Shaping a minibinder for an Aspergillus AA1-like domain-containing protein

How does a small helical protein grip a surface where oily side chains, acidic groups and exposed backbone lie side by side? Covering the oily parts is generally favorable, but any polar group buried along with them gives up water and needs a new partner. That is the problem posed by our target, an AA1-like domain-containing protein from Aspergillus.

Here is the target sequence: MQLPTLLTTLLITTATTTTAIPTSPKRGTLNPLQISSLTARTLSDLDFGLLNLTLSDPNTDSPPTICNVNWHPTQPVPVSTTVKCYNPAYEVSFPEGLGSHIDRFTLRVQTTNSSALVEQGEVRLDAYTDASQWVCRNRTAEYIKTQCAYSGVLEVAL

And here is our starting binder, 64 residues long: MTREEARKYVARRLVAHLLENPFMDPAQSEEAISLAADEAIAAGFTDISKEEMEEWAEDIHNNL

This is the structural model for those sequences.
Amino acid sequence: MQLPTLLTTLLITTATTTTAIPTSPKRGTLNPLQISSLTARTLSDLDFGLLNLTLSDPNTDSPPTICNVNWHPTQPVPVSTTVKCYNPAYEVSFPEGLGSHIDRFTLRVQTTNSSALVEQGEVRLDAYTDASQWVCRNRTAEYIKTQCAYSGVLEVAL
Amino acid sequence: MTREEARKYVARRLVAHLLENPFMDPAQSEEAISLAADEAIAAGFTDISKEEMEEWAEDIHNNL
């Protein structure tokens, strides 16, 4: 077989790439953290809760990290407990606890002493006041009692 | 019945392993599936093969 190059070289359409240059934040003012793929679920007939998120920090060069929280809904995560993310420079906590009511809770994200930055922020998830954003469904599958997902990217002000 | 009880037991053991390690890689997940089945056999659910119990654990794991 010969190369079919004569017709394939006709035109390469240039895609206009407009690269927005990210601006570094001023000292004392940091860009919000970005949470994507935030989901939470509790299981039917099992005392098991699962919360997952992907965390992006635009204030650093670090790649996104995953934070996973597994717990017993009948033994809520205490307000004093922190859970390290896969990148241990970040941790999450639940200032009002995290128990069986995943339709409403407060998520805190903060840096650990492994981070060069000091960052901390909280965001409220509430399926009743923000139903188009924190979307909860009951009994979506055999083992799922409640499943919630955040629609889009959740910004955490620092 | 006994099969339903066995399946629930396997599910509880798999969940316990996930609670201990929320960042399992594929090899650790396979180990947890095998352990859940072995724990059910040790608990007395011997009428069901380990292979079938591992299929249950894998199905549950894939649907979390």
């Amino acid at each position: 077989m010969q190369l079919p190059t004569l017709l394939t070289t006709l035109l390469i359409t240039t895609a206009t790439t407009t690269t927005a240059i990210p601006t570094s934040p001023k000292r004392g003012t940091l860009n919000p953290l970005q949470i994507s793929s935030l989901t939470a679920r509790t299981l039917s007939d099992l005392d098991f809760g699962l919360l997952n998120l992907t965390l992006s920090d635009p204030n650093t060069d670090s790649p996104p990290t995953i934070c996973n929280v597994n717990w017993h809904p009948t033994q809520p995560v205490p307000v004093s407990t922190t859970v390290k993310c896969y990148n241990p420079a970040y941790e999450v906590s639940f200032p009002e606890g995290l128990g069986s009511h995943i339709d409403r809770f407060t998520l805190r994200v903060q840096t650990t002493n492994s981070s060069a930055l000091v960052e901390q922020g909280e965001v409220r998830l509430d399926a009743y006041t923000d139903a188009s954003q924190w979307v909860c469904r009951n009994r979506t599958a055999e083992y799922i009692k409640t499943q919630c997902a955040y629609s889009g990217v959740l910004e955490v002000a620092l | 019945m006994t099969r339903e009880e066995a399946r629930k037991y396997v599910a509880r053991r798999l969940v316990a392993h996930l609670l201990e390690n929320p960042f399992m890689d594929p090899a650790q997940s396979e180990e947890a599936i095998s352990l859940a089945a072995d724990e059910a056999i040790a608990a007395g659910f011997t009428d069901i093969s380990k292979e079938e119990m591992e299929e249950w654990a894998e199905d549950i794991h894939n649907n979390l």

Every structure and binding effect we discuss is inferred by computation, and none is measured. Each round makes one or more replacements in the incumbent, our name for the best design so far. Replacements are always in the binder, and the residues they touch belong to the target.

1. We begin with Phe23Tyr, in a binder loop. The starting design has no reliable placement on the target, so we cannot say what Phe23 touches. The predicted effect on affinity is beneficial, and we keep the replacement. Tyr23 lies against the target's Ile66, Cys67, Asn68, Cys85 and Tyr86 and hydrogen bonds to the backbone of Asn68, Lys84 and Tyr86. The added hydroxyl probably helps fix the ring in place.

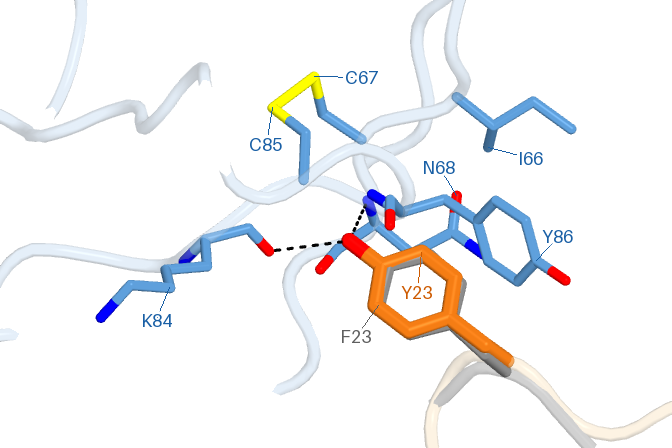
Phe23Tyr is shown near Ile66, Asn68, Lys84 and Tyr86, with the old side chain gray, the new one orange and target residues blue. In every panel, a dashed line is a polar contact in that particular model; the text counts only contacts that most of the models share.

2. Next comes Leu18Met, in the first helix, where Leu18 touches target Phe48 and makes a backbone hydrogen bond to Asn70. The binder's modelled hold becomes tighter, and Met18 stays. It has the same partners as leucine, so the contacts leave the gain unexplained.

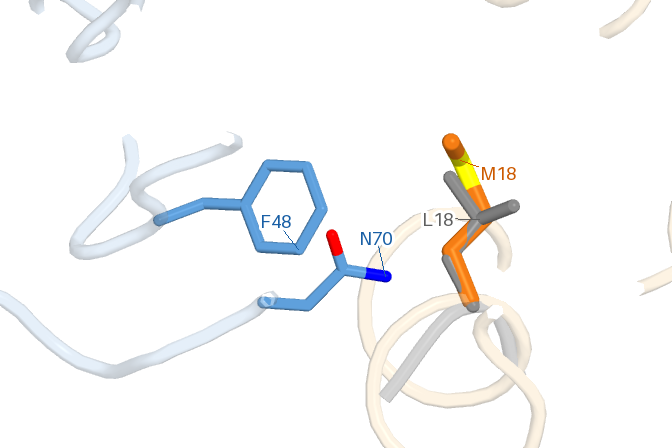
Leu18Met is shown beside target Phe48 and Asn70.

3. Lys8Phe changes a first-helix residue with no lasting target contact. Carrying it, the computed complex appears far more stable than the incumbent, which it replaces. Phe8 meets target Asp45, Leu46 and Tyr143. Binder Arg7 trades a hydrogen bond to Tyr143 for contact with Glu142, while binder Ala11 reaches Tyr143 and binder Leu64 reaches Ile144. The ring seems to cover a patch that lysine left unused.

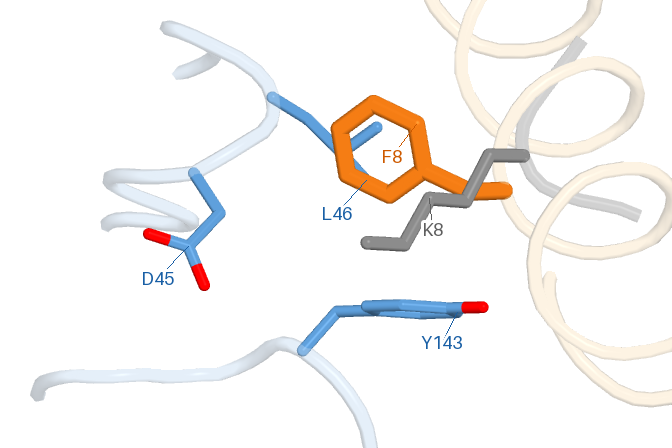
Lys8Phe is shown with target Asp45, Leu46 and Tyr143.

4. Phe8Ile exchanges that ring, resting on target Asp45, Leu46 and Tyr143, for a branched side chain. This is predicted to render the binder far less potent at binding, so Phe8 remains. The variant has no dependable bound arrangement. Being hydrophobic is apparently not enough here, and the ring's reach or flat face may matter.

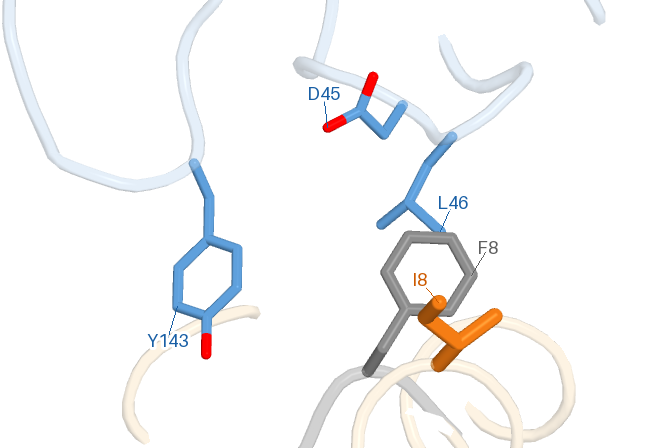
Phe8Ile is shown with target Asp45, Leu46 and Tyr143.

5. Now consider Tyr23Ile, at the loop residue that spans target Ile66 to Asn68 and Lys84 to Tyr86. For this variant, the expected strength of binding shrinks sharply, and we keep tyrosine. Ile23 touches only Tyr86, and binder Pro22 loses its backbone bond to target Asn68 while meeting Asn70. Isoleucine presumably replaces neither the broad ring nor its hydroxyl.

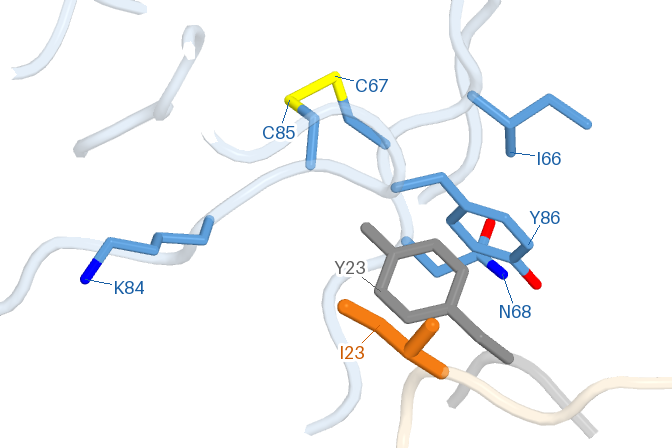
Tyr23Ile appears among target Ile66 to Asn68 and Lys84 to Tyr86.

6. Tyr23Lys puts a flexible, charged chain where tyrosine contacts those same two target segments. The computed effect on affinity is strongly detrimental, and the incumbent stands. No convincing placement emerges. Lysine can donate hydrogen bonds, but it lacks a ring, and its charge may be costly to bury.

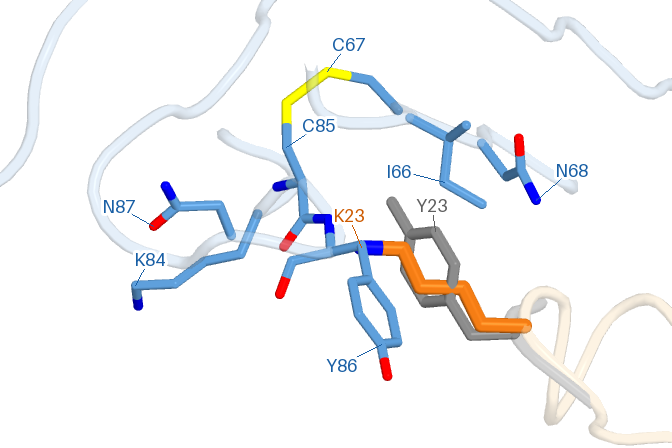
Tyr23Lys is laid onto the earlier design's pose, near target Ile66, Asn68, Lys84 and Tyr86.

7. This round pairs Phe8Lys with Val15Leu in the first helix. Phe8 touches target Asp45, Leu46 and Tyr143, and Val15 touches Leu46 and Phe48. The predicted hold is much looser, and neither replacement is kept. Lys8 only grazes Asp45, Leu15 meets Leu43 and Phe48, and binder Ala11 leaves Tyr143. Given round 3, we suspect the missing ring, though this pair cannot separate the two effects.

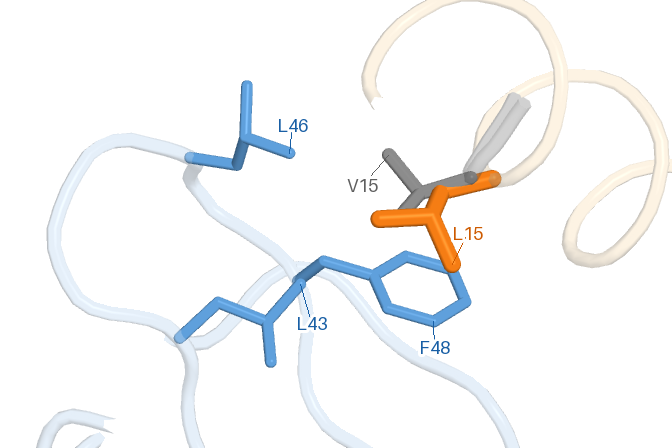
Val15Leu is shown with target Leu43, Leu46 and Phe48.

8. Leu19Phe enlarges a first-helix residue nestled against target Phe48, Asn70, Trp71 and His72. With it, the modelled complex appears far less stable than the incumbent, so Leu19 stays. Phe19 keeps Phe48 and His72, adding a backbone bond to the latter, but exchanges Asn70 and Trp71 for Leu46 and Asp47. Binder Arg7, Phe8 and Ala11 all lose contacts, suggesting that the bulk shifts the helix.

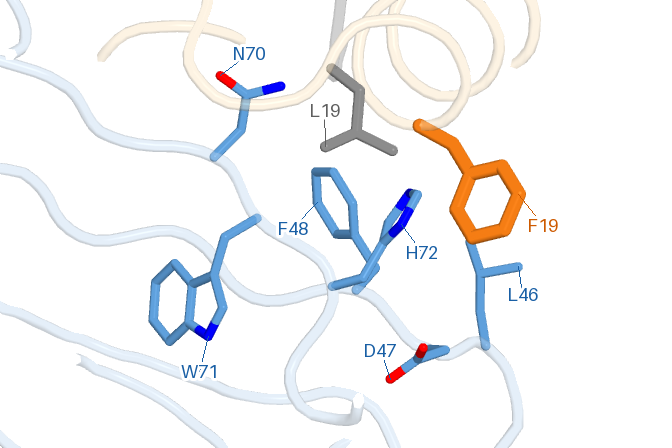
Leu19Phe appears among target Leu46 to Phe48 and Asn70 to His72.

9. Leu19Ser offers the same target cluster, Phe48 and Asn70 to His72, a small polar group. In the prediction, it renders the binder far less potent at binding, and we set it aside. The binder cannot be placed with confidence, probably because serine gives up leucine's nonpolar packing.

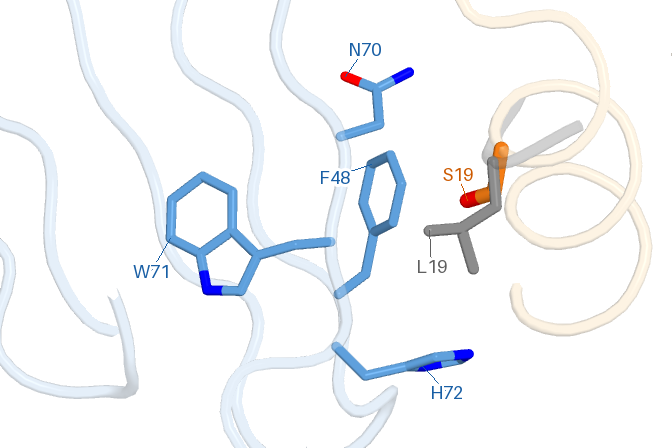
Leu19Ser is laid onto the earlier design's pose, beside target Phe48, Asn70, Trp71 and His72.

10. Arg12Lys and Ile33Tyr arrive together. Arg12, in the first helix, brushes target Leu46, while Ile33, in the second, has no persistent target partner. The computed strength of binding grows, and both enter the incumbent. Lys12 still only brushes Leu46, Tyr33 finds no steady partner, and binder Leu64 loses target Ile144. These contacts do not explain the improvement.

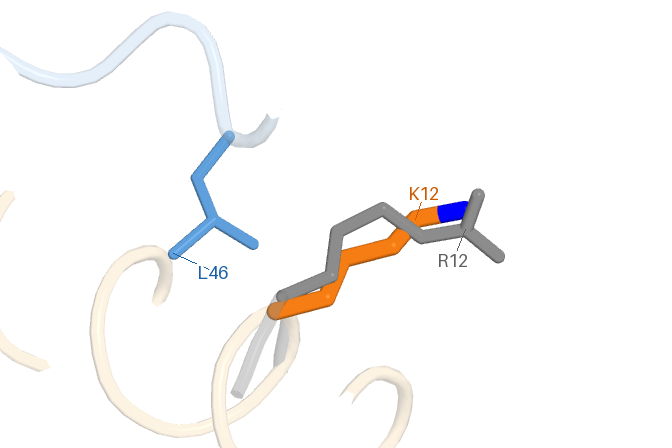
Arg12Lys is shown beside target Leu46.

11. Val15His places a polar ring where valine meets target Leu46 and Phe48. The expected effect on affinity is severely detrimental, so valine stays. The binder adopts a different pose, with His15 touching Phe48 alone. Histidine may be too polar, or the wrong shape, for this oily spot.

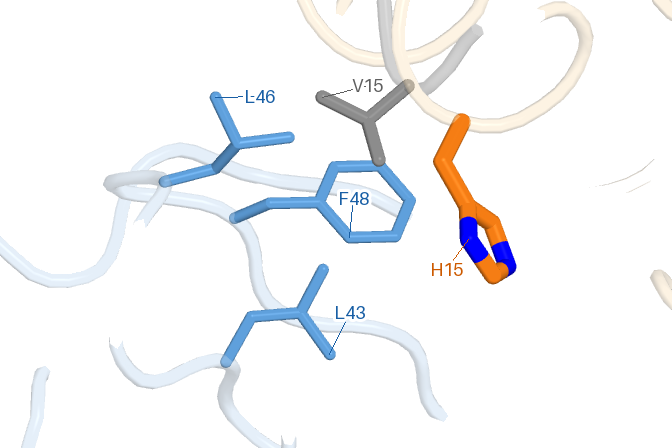
Val15His is shown with target Leu43, Leu46 and Phe48.

12. With Tyr23Asn, a short amide replaces the residue bonded to the target backbone at Asn68, Lys84 and Tyr86. The modelled hold is looser, and the incumbent remains. Asn23 hydrogen bonds to Asn68 and touches Tyr86, and binder Pro22 meets Asn70. Retaining a bond may be why this loss is milder than with isoleucine or lysine.

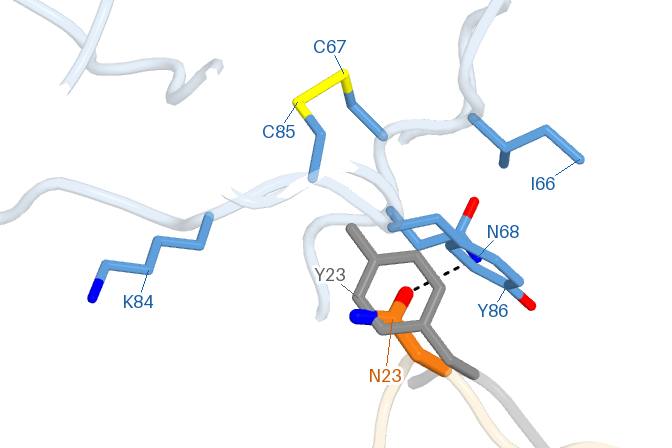
Tyr23Asn appears among target Ile66 to Asn68 and Lys84 to Tyr86.

13. Here is Val15Leu alone, at the contact with target Leu46 and Phe48. The predicted complex appears about as stable as the incumbent, which we retain. Leu15 adds target Leu43, but binder Met18 loses Phe48 and binder Leu19 loses Trp71, so the changes may cancel. This points to Phe8Lys as the main cost in round 7.

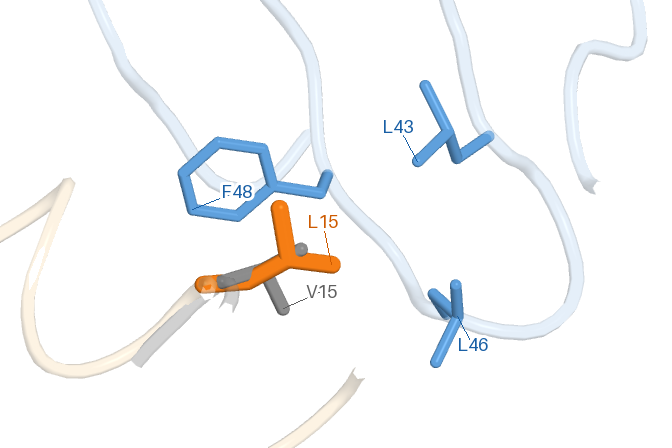
Val15Leu is shown against target Leu43, Leu46 and Phe48.

14. Ala11Phe expands a small first-helix side chain lying against target Leu46 and Tyr143. It is computed to render the binder far less potent at binding, and Ala11 stays. Phe11 keeps both partners and adds Leu43. However, binder Arg7 no longer rests on Glu142, binder Phe8 loses Tyr143, and binder Tyr23 loses its bond to Tyr86. Alanine's small size probably lets the helix sit close.

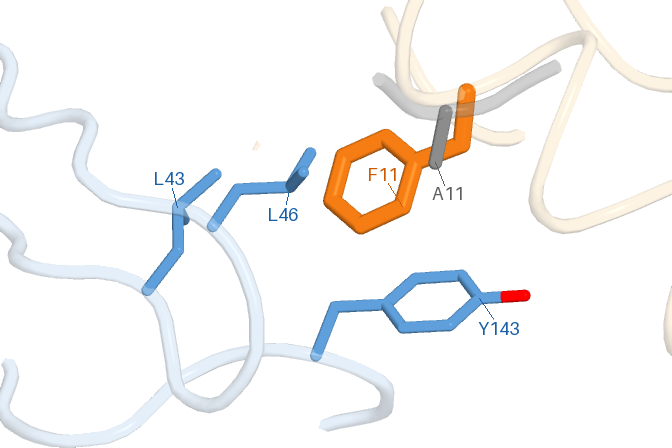
Ala11Phe is shown with target Leu43, Leu46 and Tyr143.

15. Now take Leu19Glu with Ile60Gly. Leu19 contacts target Phe48 and Asn70 to His72, and Ile60, in the third helix, contacts Tyr143. The predicted strength of binding shrinks greatly, and we keep neither. There is no trustworthy pose to inspect. A buried charge, lost packing or a helix loosened by glycine could each contribute.

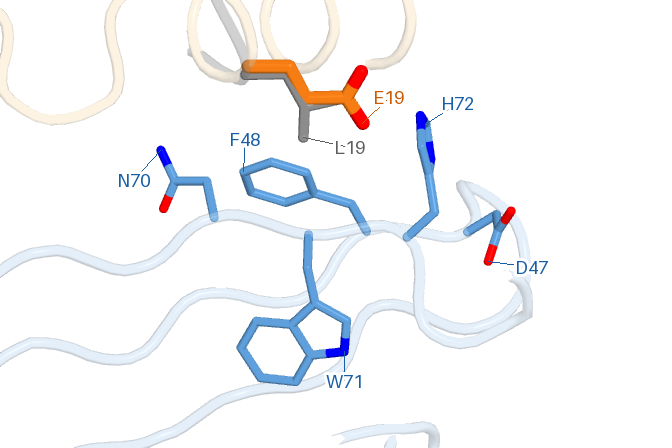
Leu19Glu is laid onto the earlier design's pose, near target Asp47, Phe48 and Asn70 to His72.

16. Lys12Arg restores arginine where lysine skims target Leu46. Essentially no effect on affinity is expected, and Lys12 stays. Arg12 rests more fully on Leu46, to no evident benefit. Since undoing this half of round 10 changes so little, that gain probably comes from Ile33Tyr, by a route the contacts do not reveal.

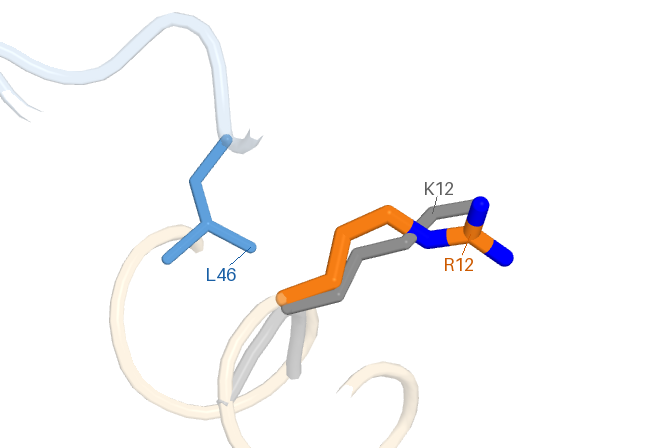
Lys12Arg is shown beside target Leu46.

17. Pro22Leu alters the loop residue that makes a backbone hydrogen bond to target Asn68. The computed hold is far looser, so we keep proline. Leu22 preserves the bond and touches Asn70, but binder Ala11 and Val15 both lose target Leu46. Proline's rigidity may help align the loop and first helix.

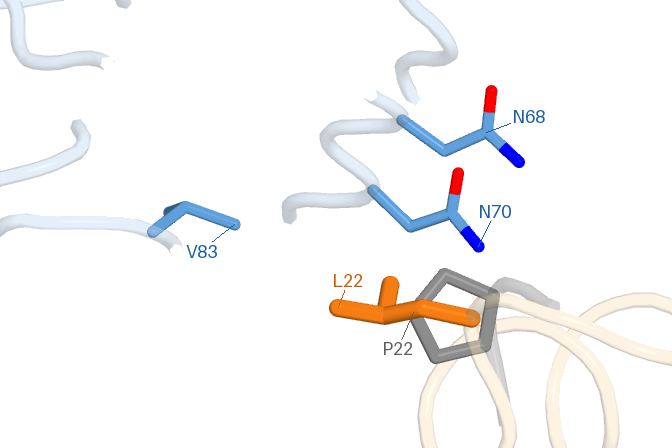
Pro22Leu is shown with target Asn68, Asn70 and Val83.

18. Tyr23Glu brings an acid to tyrosine's place against target Ile66 to Asn68 and Lys84 to Tyr86. Carrying it, the modelled complex appears far less stable than the incumbent, and Tyr23 remains. Glu23 touches only Tyr86, while binder Pro22 gains Asn70. A carboxylate offers no ring and cannot donate hydrogen bonds, which likely accounts for the loss.

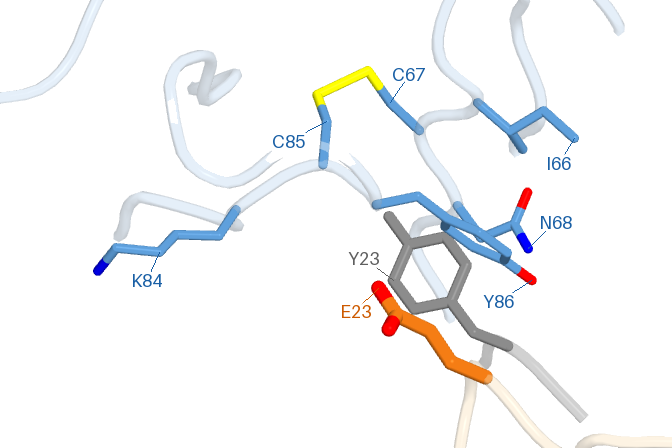
Tyr23Glu appears among target Ile66 to Asn68 and Lys84 to Tyr86.

19. Val15Tyr sets a large aromatic group at valine's contact with target Leu46 and Phe48. It is expected to render the binder far less potent at binding, and the incumbent holds. No reliable bound structure results. With leucine tolerated and both histidine and tyrosine disfavored, this position seems to suit modest aliphatic side chains.

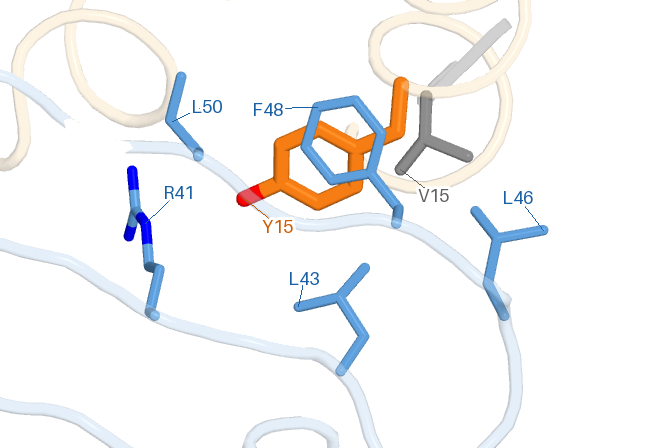
Val15Tyr is laid onto the earlier design's pose, near target Leu43, Leu46 and Phe48.

The best design overall is the one from round 10, carrying Lys8Phe, Arg12Lys, Leu18Met, Phe23Tyr and Ile33Tyr. It is predicted to bind far better than the start, with a confidently modelled interface.

Here is its sequence: MTREEARFYVAKRLVAHMLENPYMDPAQSEEAYSLAADEAIAAGFTDISKEEMEEWAEDIHNNL

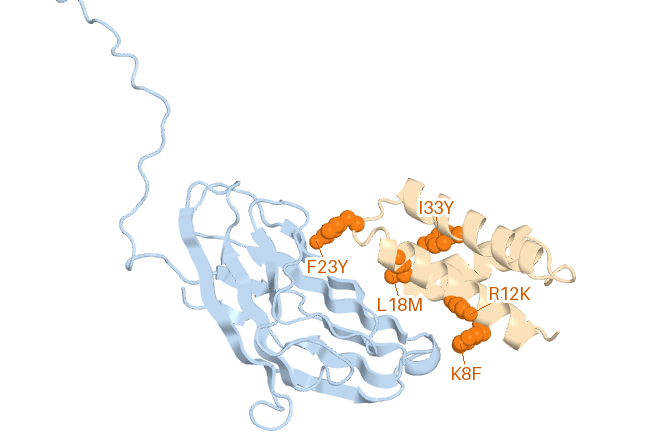
The whole final complex is shown with the target pale blue, the binder pale orange and the side chains that differ from the start as orange spheres.

So what does this target want? The predictions favor two aromatic anchors on the binder. One is phenylalanine at position 8, covering target Asp45, Leu46 and Tyr143. The other is tyrosine at position 23, combining ring packing with hydrogen bonds to the target backbone, and preceded by proline at 22.

Between the anchors, they favor a nonpolar helical face sized to fit around target Leu46 and Phe48: alanine at 11, valine or leucine at 15, methionine at 18 and leucine at 19. At the edge, binder Arg7 forms a salt bridge with target Glu142 and binder Ile60 touches target Tyr143, though neither is tested alone. Position 12 accepts lysine or arginine, and tyrosine at 33 seems to help without steady contact.

The predictions argue against trading either anchor for an aliphatic or charged side chain, putting rings at 11, 15 or 19, and making 19 small and polar. On this surface, a larger side chain can add a modelled contact of its own while costing its neighbors theirs.